# Varying a nanobody against ribosomal protein bS16

The target is bS16, a protein of the small ribosomal subunit, from Candidatus Bipolaricaulota. The site considered here spans several strands and a neighbouring helical surface, where acidic side chains lie among nonpolar and basic ones.

Target sequence: MAVKIRLKRMGKKRQPSYRIVVVEAASKRDGKTIDEIGHFNPLAEPEEIQLDIEAALEWLRRGAQPTPAARRLLSRMGVMKAFHEERFGRGAPEATAETPQAEEPGEEG

Starting nanobody (VHH): QLQLVESGGGLVQAGGSMRLSCAASRNIIDYSLGWHRQAPGKQRELVAKITKYGALYADSVKGRFTISRDNTKNTVYLQMNSLKVEDTAVYYCAARDIRDYKTYWGQGTQVTVSS

The predicted pose of the binder on its target:
Amino acid sequence: MAVKIRLKRMGKKRQPSYRIVVVEAASKRDGKTIDEIGHFNPLAEPEEIQLDIEAALEWLRRGAQPTPAARRLLSRMGVMKAFHEERFGRGAPEATAETPQAEEPGEEG
Amino acid sequence: QLQLVESGGGLVQAGGSMRLSCAASRNIIDYSLGWHRQAPGKQRELVAKITKYGALYADSVKGRFTISRDNTKNTVYLQMNSLKVEDTAVYYCAARDIRDYKTYWGQGTQVTVSS
Repeated sequence: MAVKIRLKRMGKKRQPSYRIVVVEAASKRDGKTIDEIGHFNPLAEPEEIQLDIEAALEWLRRGAQPTPAARRLLSRMGVMKAFHEERFGRGAPEATAETPQAEEPGEEG
Repeated sequence: QLQLVESGGGLVQAGGSMRLSCAASRNIIDYSLGWHRQAPGKQRELVAKITKYGALYADSVKGRFTISRDNTKNTVYLQMNSLKVEDTAVYYCAARDIRDYKTYWGQGTQVTVSS
């Protein structure tokens, strides 16, 4: 039931590259991967972050807990802000007393 | 641009079964596929997703719904058994490109479960 969003190191050499994954929080070693929602290449200039923002929001809604490293990437991509606005736009007021209507990106890509 | 068209929705009695289909406009081999639903006044929620790691289900449908895909027909299915009134919603097909993580959505198909 408990799931985490974390970075999974990729590659067999000393070239850090990461997948952003969702794992079951097992009581023992790392839980098995159940979804992959992005990747992060810190060696690219600029750093490359690709993220399925809708999937990330969905996992957060389902209670997934991002690790500190994953949370920083989600924040850089605007996911944590969007999640906050969605919750305050749905059922809790923003500081300005206006409920922001997130424009749902059901648009063509 | 990938286009998705859902079909198979309609009216069904509680306890009944229904199969939704989602036809893609092109090859879906490089996509993760899913079904979401949205009841009136509620937020869209994940129902089922099929990825390279397997199938995932919302707790509320586990054991009753099965997601599957047929890459030769560019189609994803949702088999819904033991339907409940609470399953009433518009069901949307979603596909996520595994390379750039863009997500495409269908227009939705209505499923109504009557008691």

Residues are numbered sequentially along each chain, not by an antibody scheme. All structures, and all judgments of stronger, weaker or unchanged binding, come from computation rather than measurement. Each mutant is made from and compared with the parent, the best design up to that point.

## 1. K102→R

Binder K102, in CDR3, makes no persistent contact with the target. Arginine is predicted to leave binding about the same, and the parent is kept. R102 also finds no lasting partner, so preserving the charge here probably changes little, although binder Y53 loses its contact with target D35.

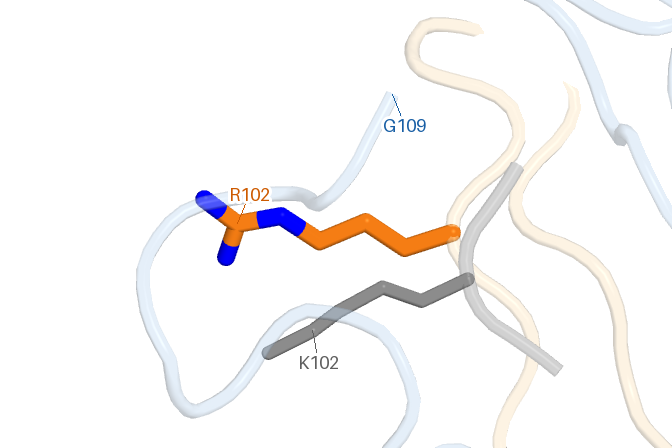
K102→R with target G109, showing the old side chain in gray, the new one in orange and the target in blue. Dashes in these pictures mark polar contacts in a single prediction; the text goes by what most predictions agree on, which may be fewer bonds.

## 2. Y53→T

In CDR2, Y53 lies against target T33, I34 and D35 and hydrogen-bonds to E36. Threonine is predicted to impair binding and is not adopted. The mutant cannot be placed reliably on the target; a short, branched side chain probably cannot cover the stretch that the ring spans.

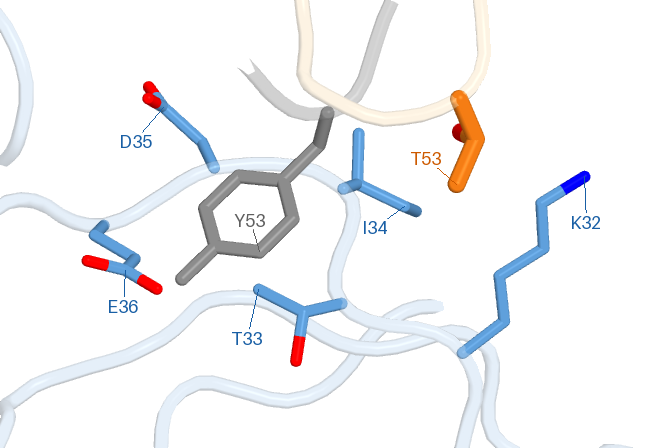
Y53→T with target K32, T33, I34, D35 and E36.

## 3. Y101→L

Y101 of CDR3 hydrogen-bonds to target E36 and rests on I37, G38, H39, Q50 and D52. The prediction for leucine is impaired binding, so tyrosine stays. No dependable bound structure emerges. Leucine is hydrophobic but lacks the flat ring and the hydroxyl, either of which may matter.

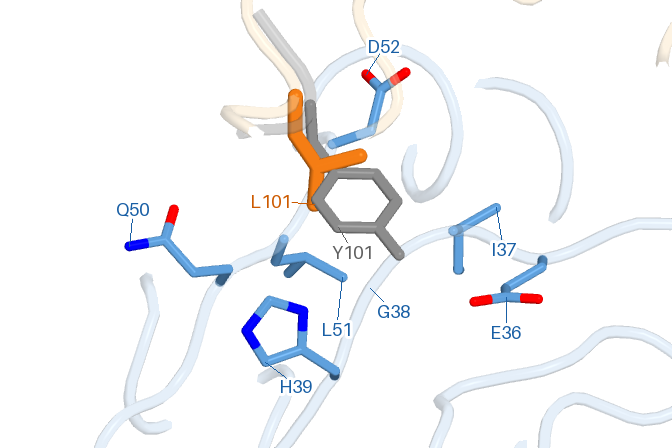
Y101→L overlaid on the parent's pose, with target E36 to H39 and Q50 to D52.

## 4. Y101→N

Asparagine offers a small polar group in place of the same tyrosine, which reaches from target E36 to D52. It too is predicted to impair binding and is set aside. Its placement is uncertain, but together with leucine it suggests that neither polarity nor hydrophobicity alone is enough.

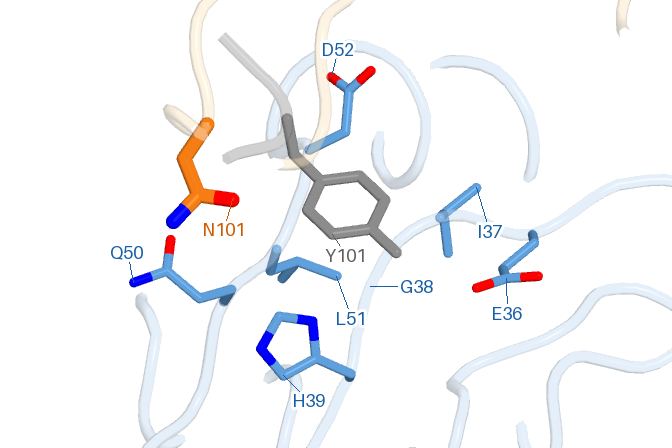
Y101→N overlaid on the parent's pose, with target E36 to H39 and Q50 to D52.

## 5. D100→T

The adjacent CDR3 residue, D100, only grazes target Q50. Threonine is predicted to improve binding, and this mutant becomes the parent. T100 is just as marginal a contact, while binder framework residue H36 gains a hydrogen bond to target E58. Removing a negative charge near an acidic surface may help, though the local contacts do not explain the gain.

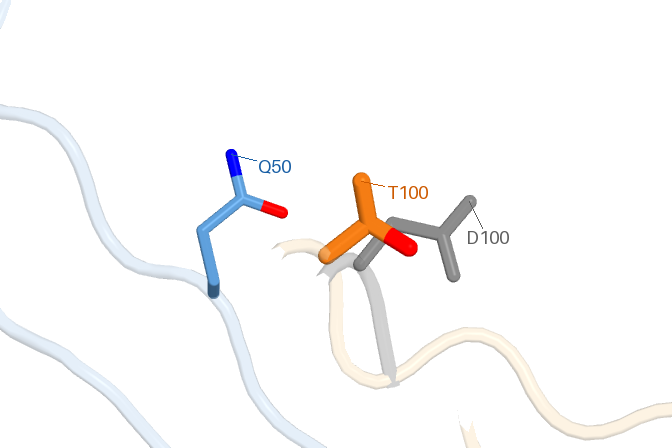
D100→T with target Q50.

## 6. K52→Y

K52 in CDR2 forms a salt bridge with target E36. Tyrosine is predicted to impair binding severely, and lysine is retained. The model gives no trustworthy arrangement for the mutant. A neutral ring presumably cannot replace the attraction between lysine and glutamate.

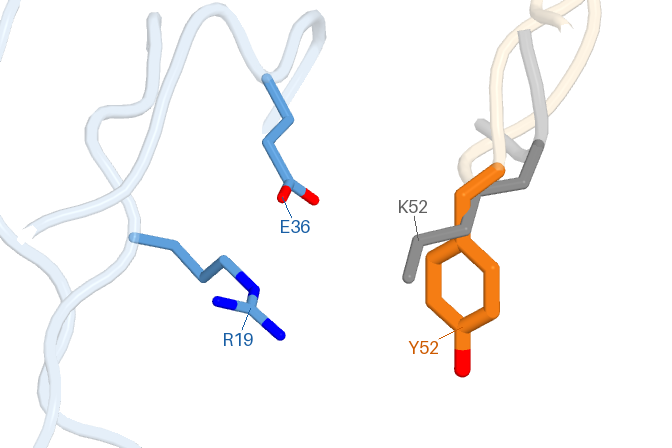
K52→Y with target R19 and E36.

## 7. Y101→S

In the current parent, binder Y101 covers target E36 to H39 and Q50, hydrogen-bonding to E36 and the backbone of G38. With serine, predicted binding is greatly impaired, so the parent stands. The new contacts cannot be assigned, but serine's hydroxyl probably sits too close to the backbone to reach tyrosine's partners, and there is no ring to fill the space.

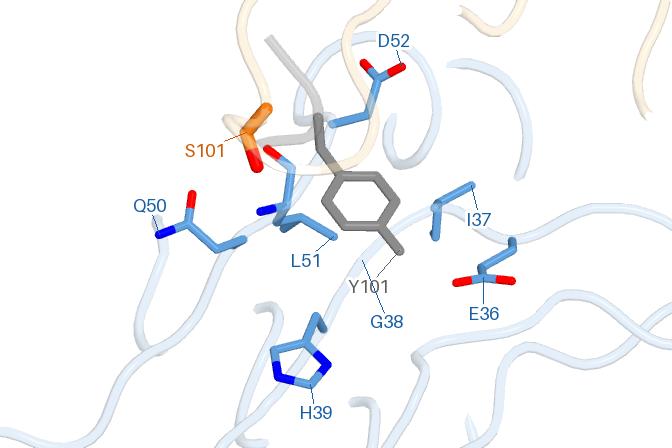
Y101→S overlaid on the parent's pose, with target E36 to H39 and Q50 to D52.

## 8. R96→H

R96 in CDR3 makes salt bridges with target D35 and D52 and a hydrogen bond to the backbone of E36. Histidine is predicted to improve binding and is carried forward.

H96 rests against target D52 and hydrogen-bonds to it, and the nanobody shifts. Binder H36 now meets target E54, and binder L46 meets E54 and A55. Binder H36, Q43 and K52 lose their polar links to target E58, E86 and E36, respectively. The compact ring may let the framework settle against the helix while keeping hold of D52, although the contacts alone do not show why this trade is favorable.

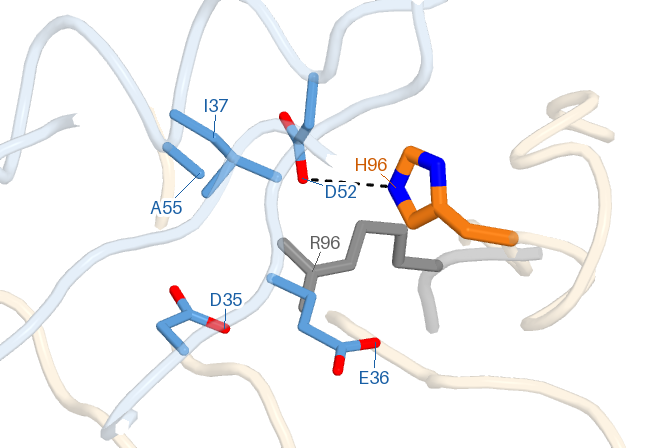
R96→H with target D35, E36, I37, D52 and A55.

## 9. A58→Y

Binder A58, in CDR2, lightly brushes target E58. Replacing it with tyrosine is predicted to impair binding, so alanine remains. The ring makes only glancing contact with target E58 and R61, and binder L46 loses its packing against E58. The added bulk seems to disturb a neighbouring contact while supplying little in return.

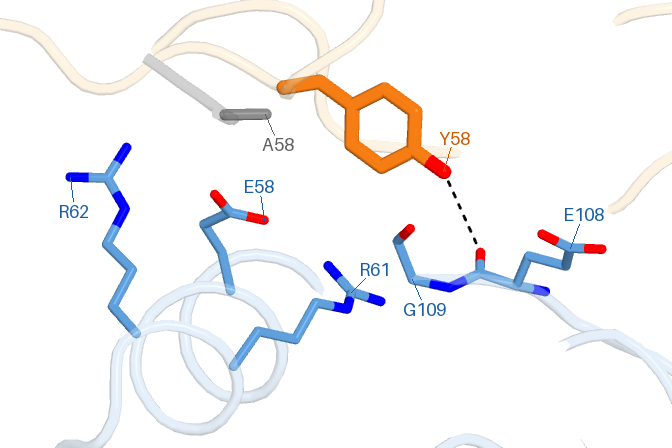
A58→Y with target residues including E58, R61 and R62.

## 10. I98→N

I98 in CDR3 hydrogen-bonds through its backbone to target R19. Binding is predicted to improve with asparagine, giving a new parent. N98 has no consistent target contact, but the nanobody shifts again. Binder H36 and L46 leave the target's E54/A55 patch: H36 now lies against E58, while L46 touches R62 and makes a backbone hydrogen bond to E58. The benefit is probably indirect, arising from how the framework sits on the helix.

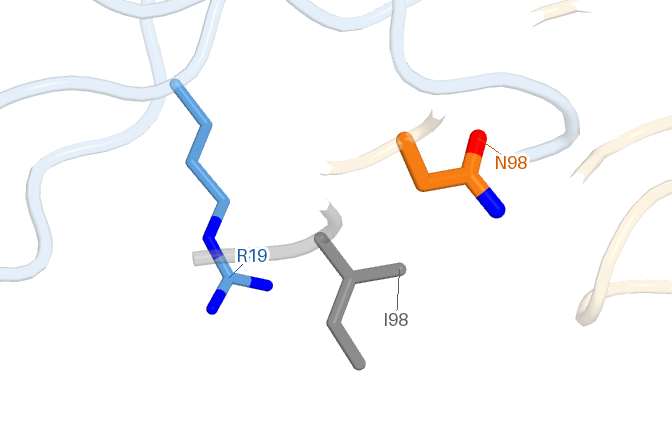
I98→N with target R19.

## 11. K52→I

In this parent, binder K52 again pairs with target E36, while lying near the positive charge of R19. Isoleucine is predicted to impair binding sharply and is dropped. No reliable complex is obtained. As with tyrosine, the likely cost is the salt bridge, which appears to outweigh any relief of repulsion from R19.

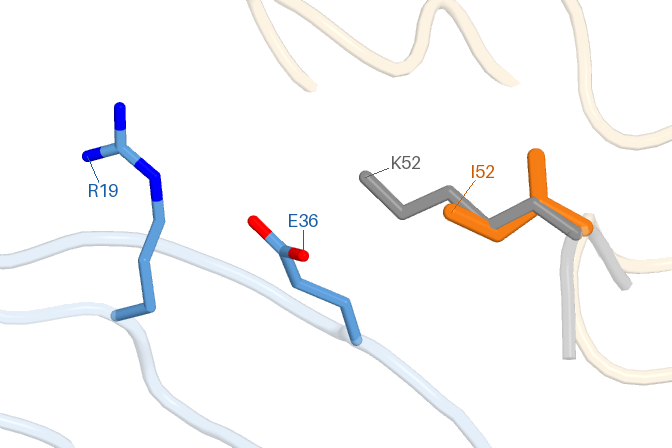
K52→I with target R19 and E36.

## 12. H96→T

Binder H96 now hydrogen-bonds to target D52 and leans on A55. A large impairment of binding is predicted for threonine, and histidine is kept. T96 scarcely reaches D52. Binder L56 gains contact with target D35, but binder H36 and L46 lose their recently formed links to E58 and R62. Shortening the original arginine is therefore unlikely to help in itself; the side chain apparently must still engage D52.

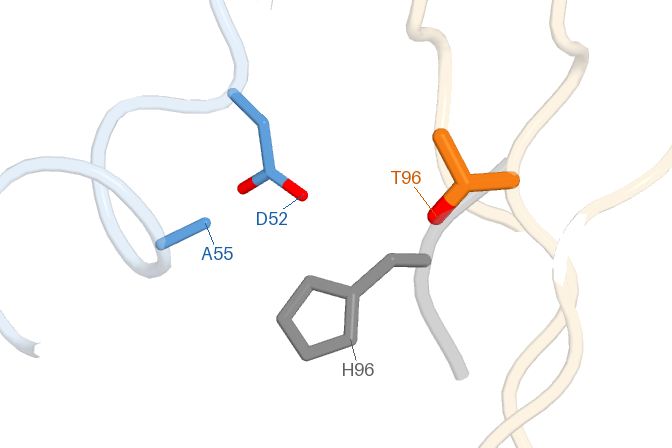
H96→T with target D52 and A55.

## 13. Y53→D

Binder Y53 still lies across target T33, I34 and D35. Aspartate is predicted to impair binding greatly, leaving the parent in place. The bound geometry is unresolved. Like threonine, aspartate removes the ring, and it probably adds repulsion from target D35 and E36.

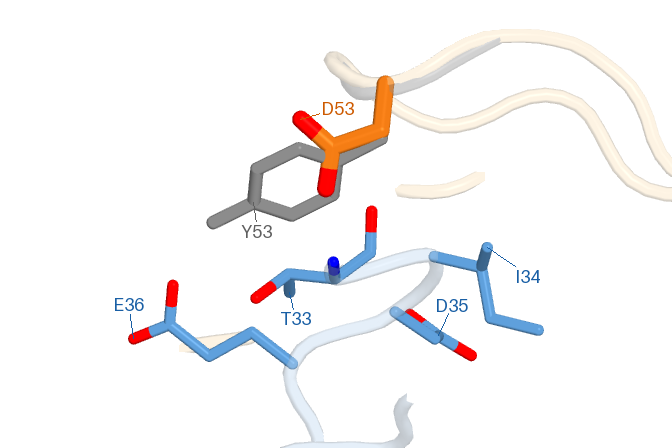
Y53→D overlaid on the parent's pose, with target T33, I34, D35 and E36.

## 14. S32→D

S32 in CDR1 makes only faint contact with target D35. Introducing aspartate is predicted to impair binding severely, so serine stays. The mutant has no well-defined position on the target, and repulsion between the new carboxylate and D35 is a plausible cause, as is the extra bulk.

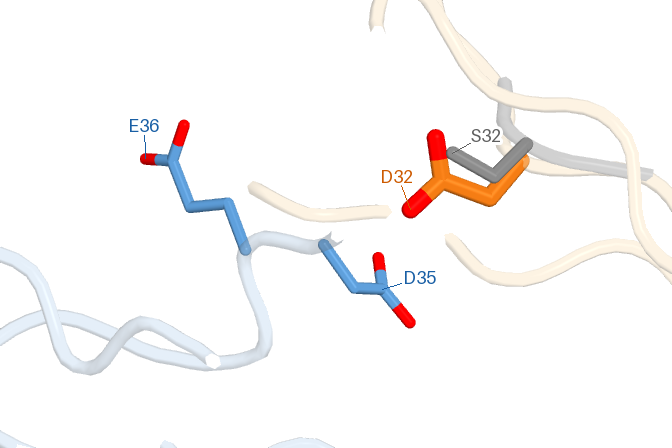
S32→D overlaid on the parent's pose, with target D35 and E36.

## 15. S32→R

Arginine puts a long, positive side chain where the same serine skims target D35. This replacement is also predicted to impair binding severely and is not kept. Yet R32 forms salt bridges with target D35 and D52 and a hydrogen bond to the backbone of E36. Binder H36 loses its packing on target E58, while binder H96 gains packing on D52.

These contacts do not readily explain so large a loss. Since both charges fare badly, the position may simply need a small, neutral residue.

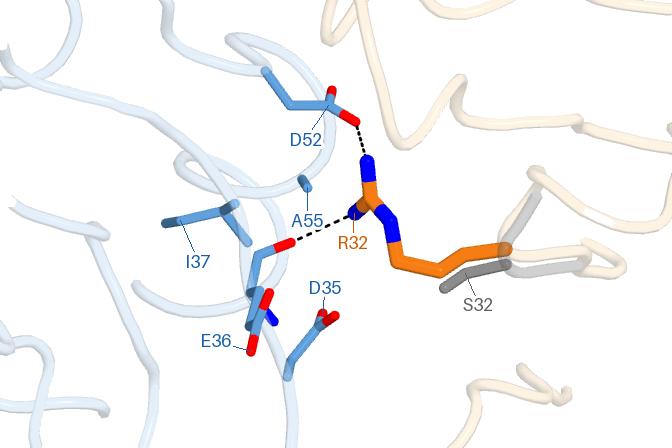
S32→R with target D35, E36, I37, D52 and A55.

## 16. L56→M

L56 in CDR2 sits against the hydrophobic target residues I34 and W59. Methionine is predicted to impair binding, and leucine is retained. M56 keeps contact with W59 but loses I34, suggesting that branched leucine fills this patch better than a flexible, unbranched chain.

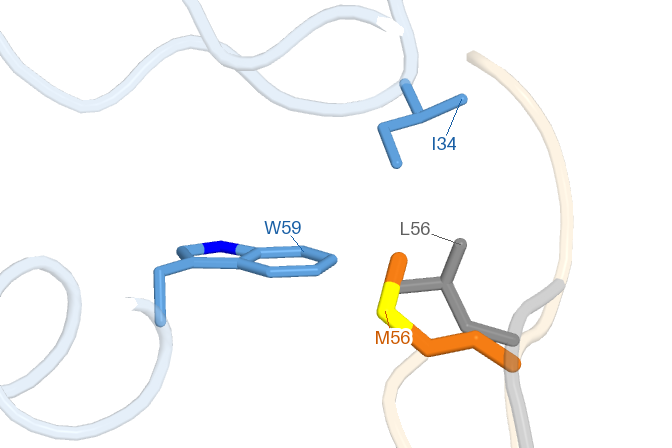
L56→M with target I34 and W59.

## The resulting design

The best design in the series carries R96→H/I98→N/D100→T. Together, these replacements are predicted to improve binding greatly over the start, and the interface is modelled with moderate confidence.

Final nanobody: QLQLVESGGGLVQAGGSMRLSCAASRNIIDYSLGWHRQAPGKQRELVAKITKYGALYADSVKGRFTISRDNTKNTVYLQMNSLKVEDTAVYYCAAHDNRTYKTYWGQGTQVTVSS

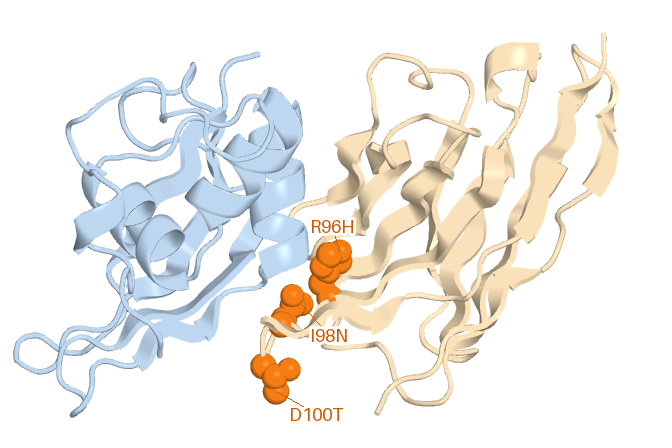
The final complex, with the target in pale blue, the binder in pale orange and side chains that differ from the start as orange spheres.

## What this target wants from a binder

The predictions favor tyrosines at binder positions 53 and 101, the first covering target T33 to D35 and the second spanning E36 to H39 and Q50 to D52. They also favor a positive charge at binder 52 for target E36, leucine at 56 for I34 and W59, and histidine at 96 for a hydrogen bond to D52. In the model, binder K49 pairs with target D35, and framework residues H36 and L46 rest on the helix around E58, though none of these three is varied. At the edge of the interface, the neutral polar residues N98 and T100 are preferred.

The predictions disfavor shrinking either tyrosine, neutralizing binder K52, shortening residue 96 to threonine, adding a bulky ring at 58, or placing a larger, charged residue at 32. Although the site is acidic, extra salt bridges do not guarantee better predicted binding: arginine forms them at both 32 and 96, and a smaller residue is favored at each.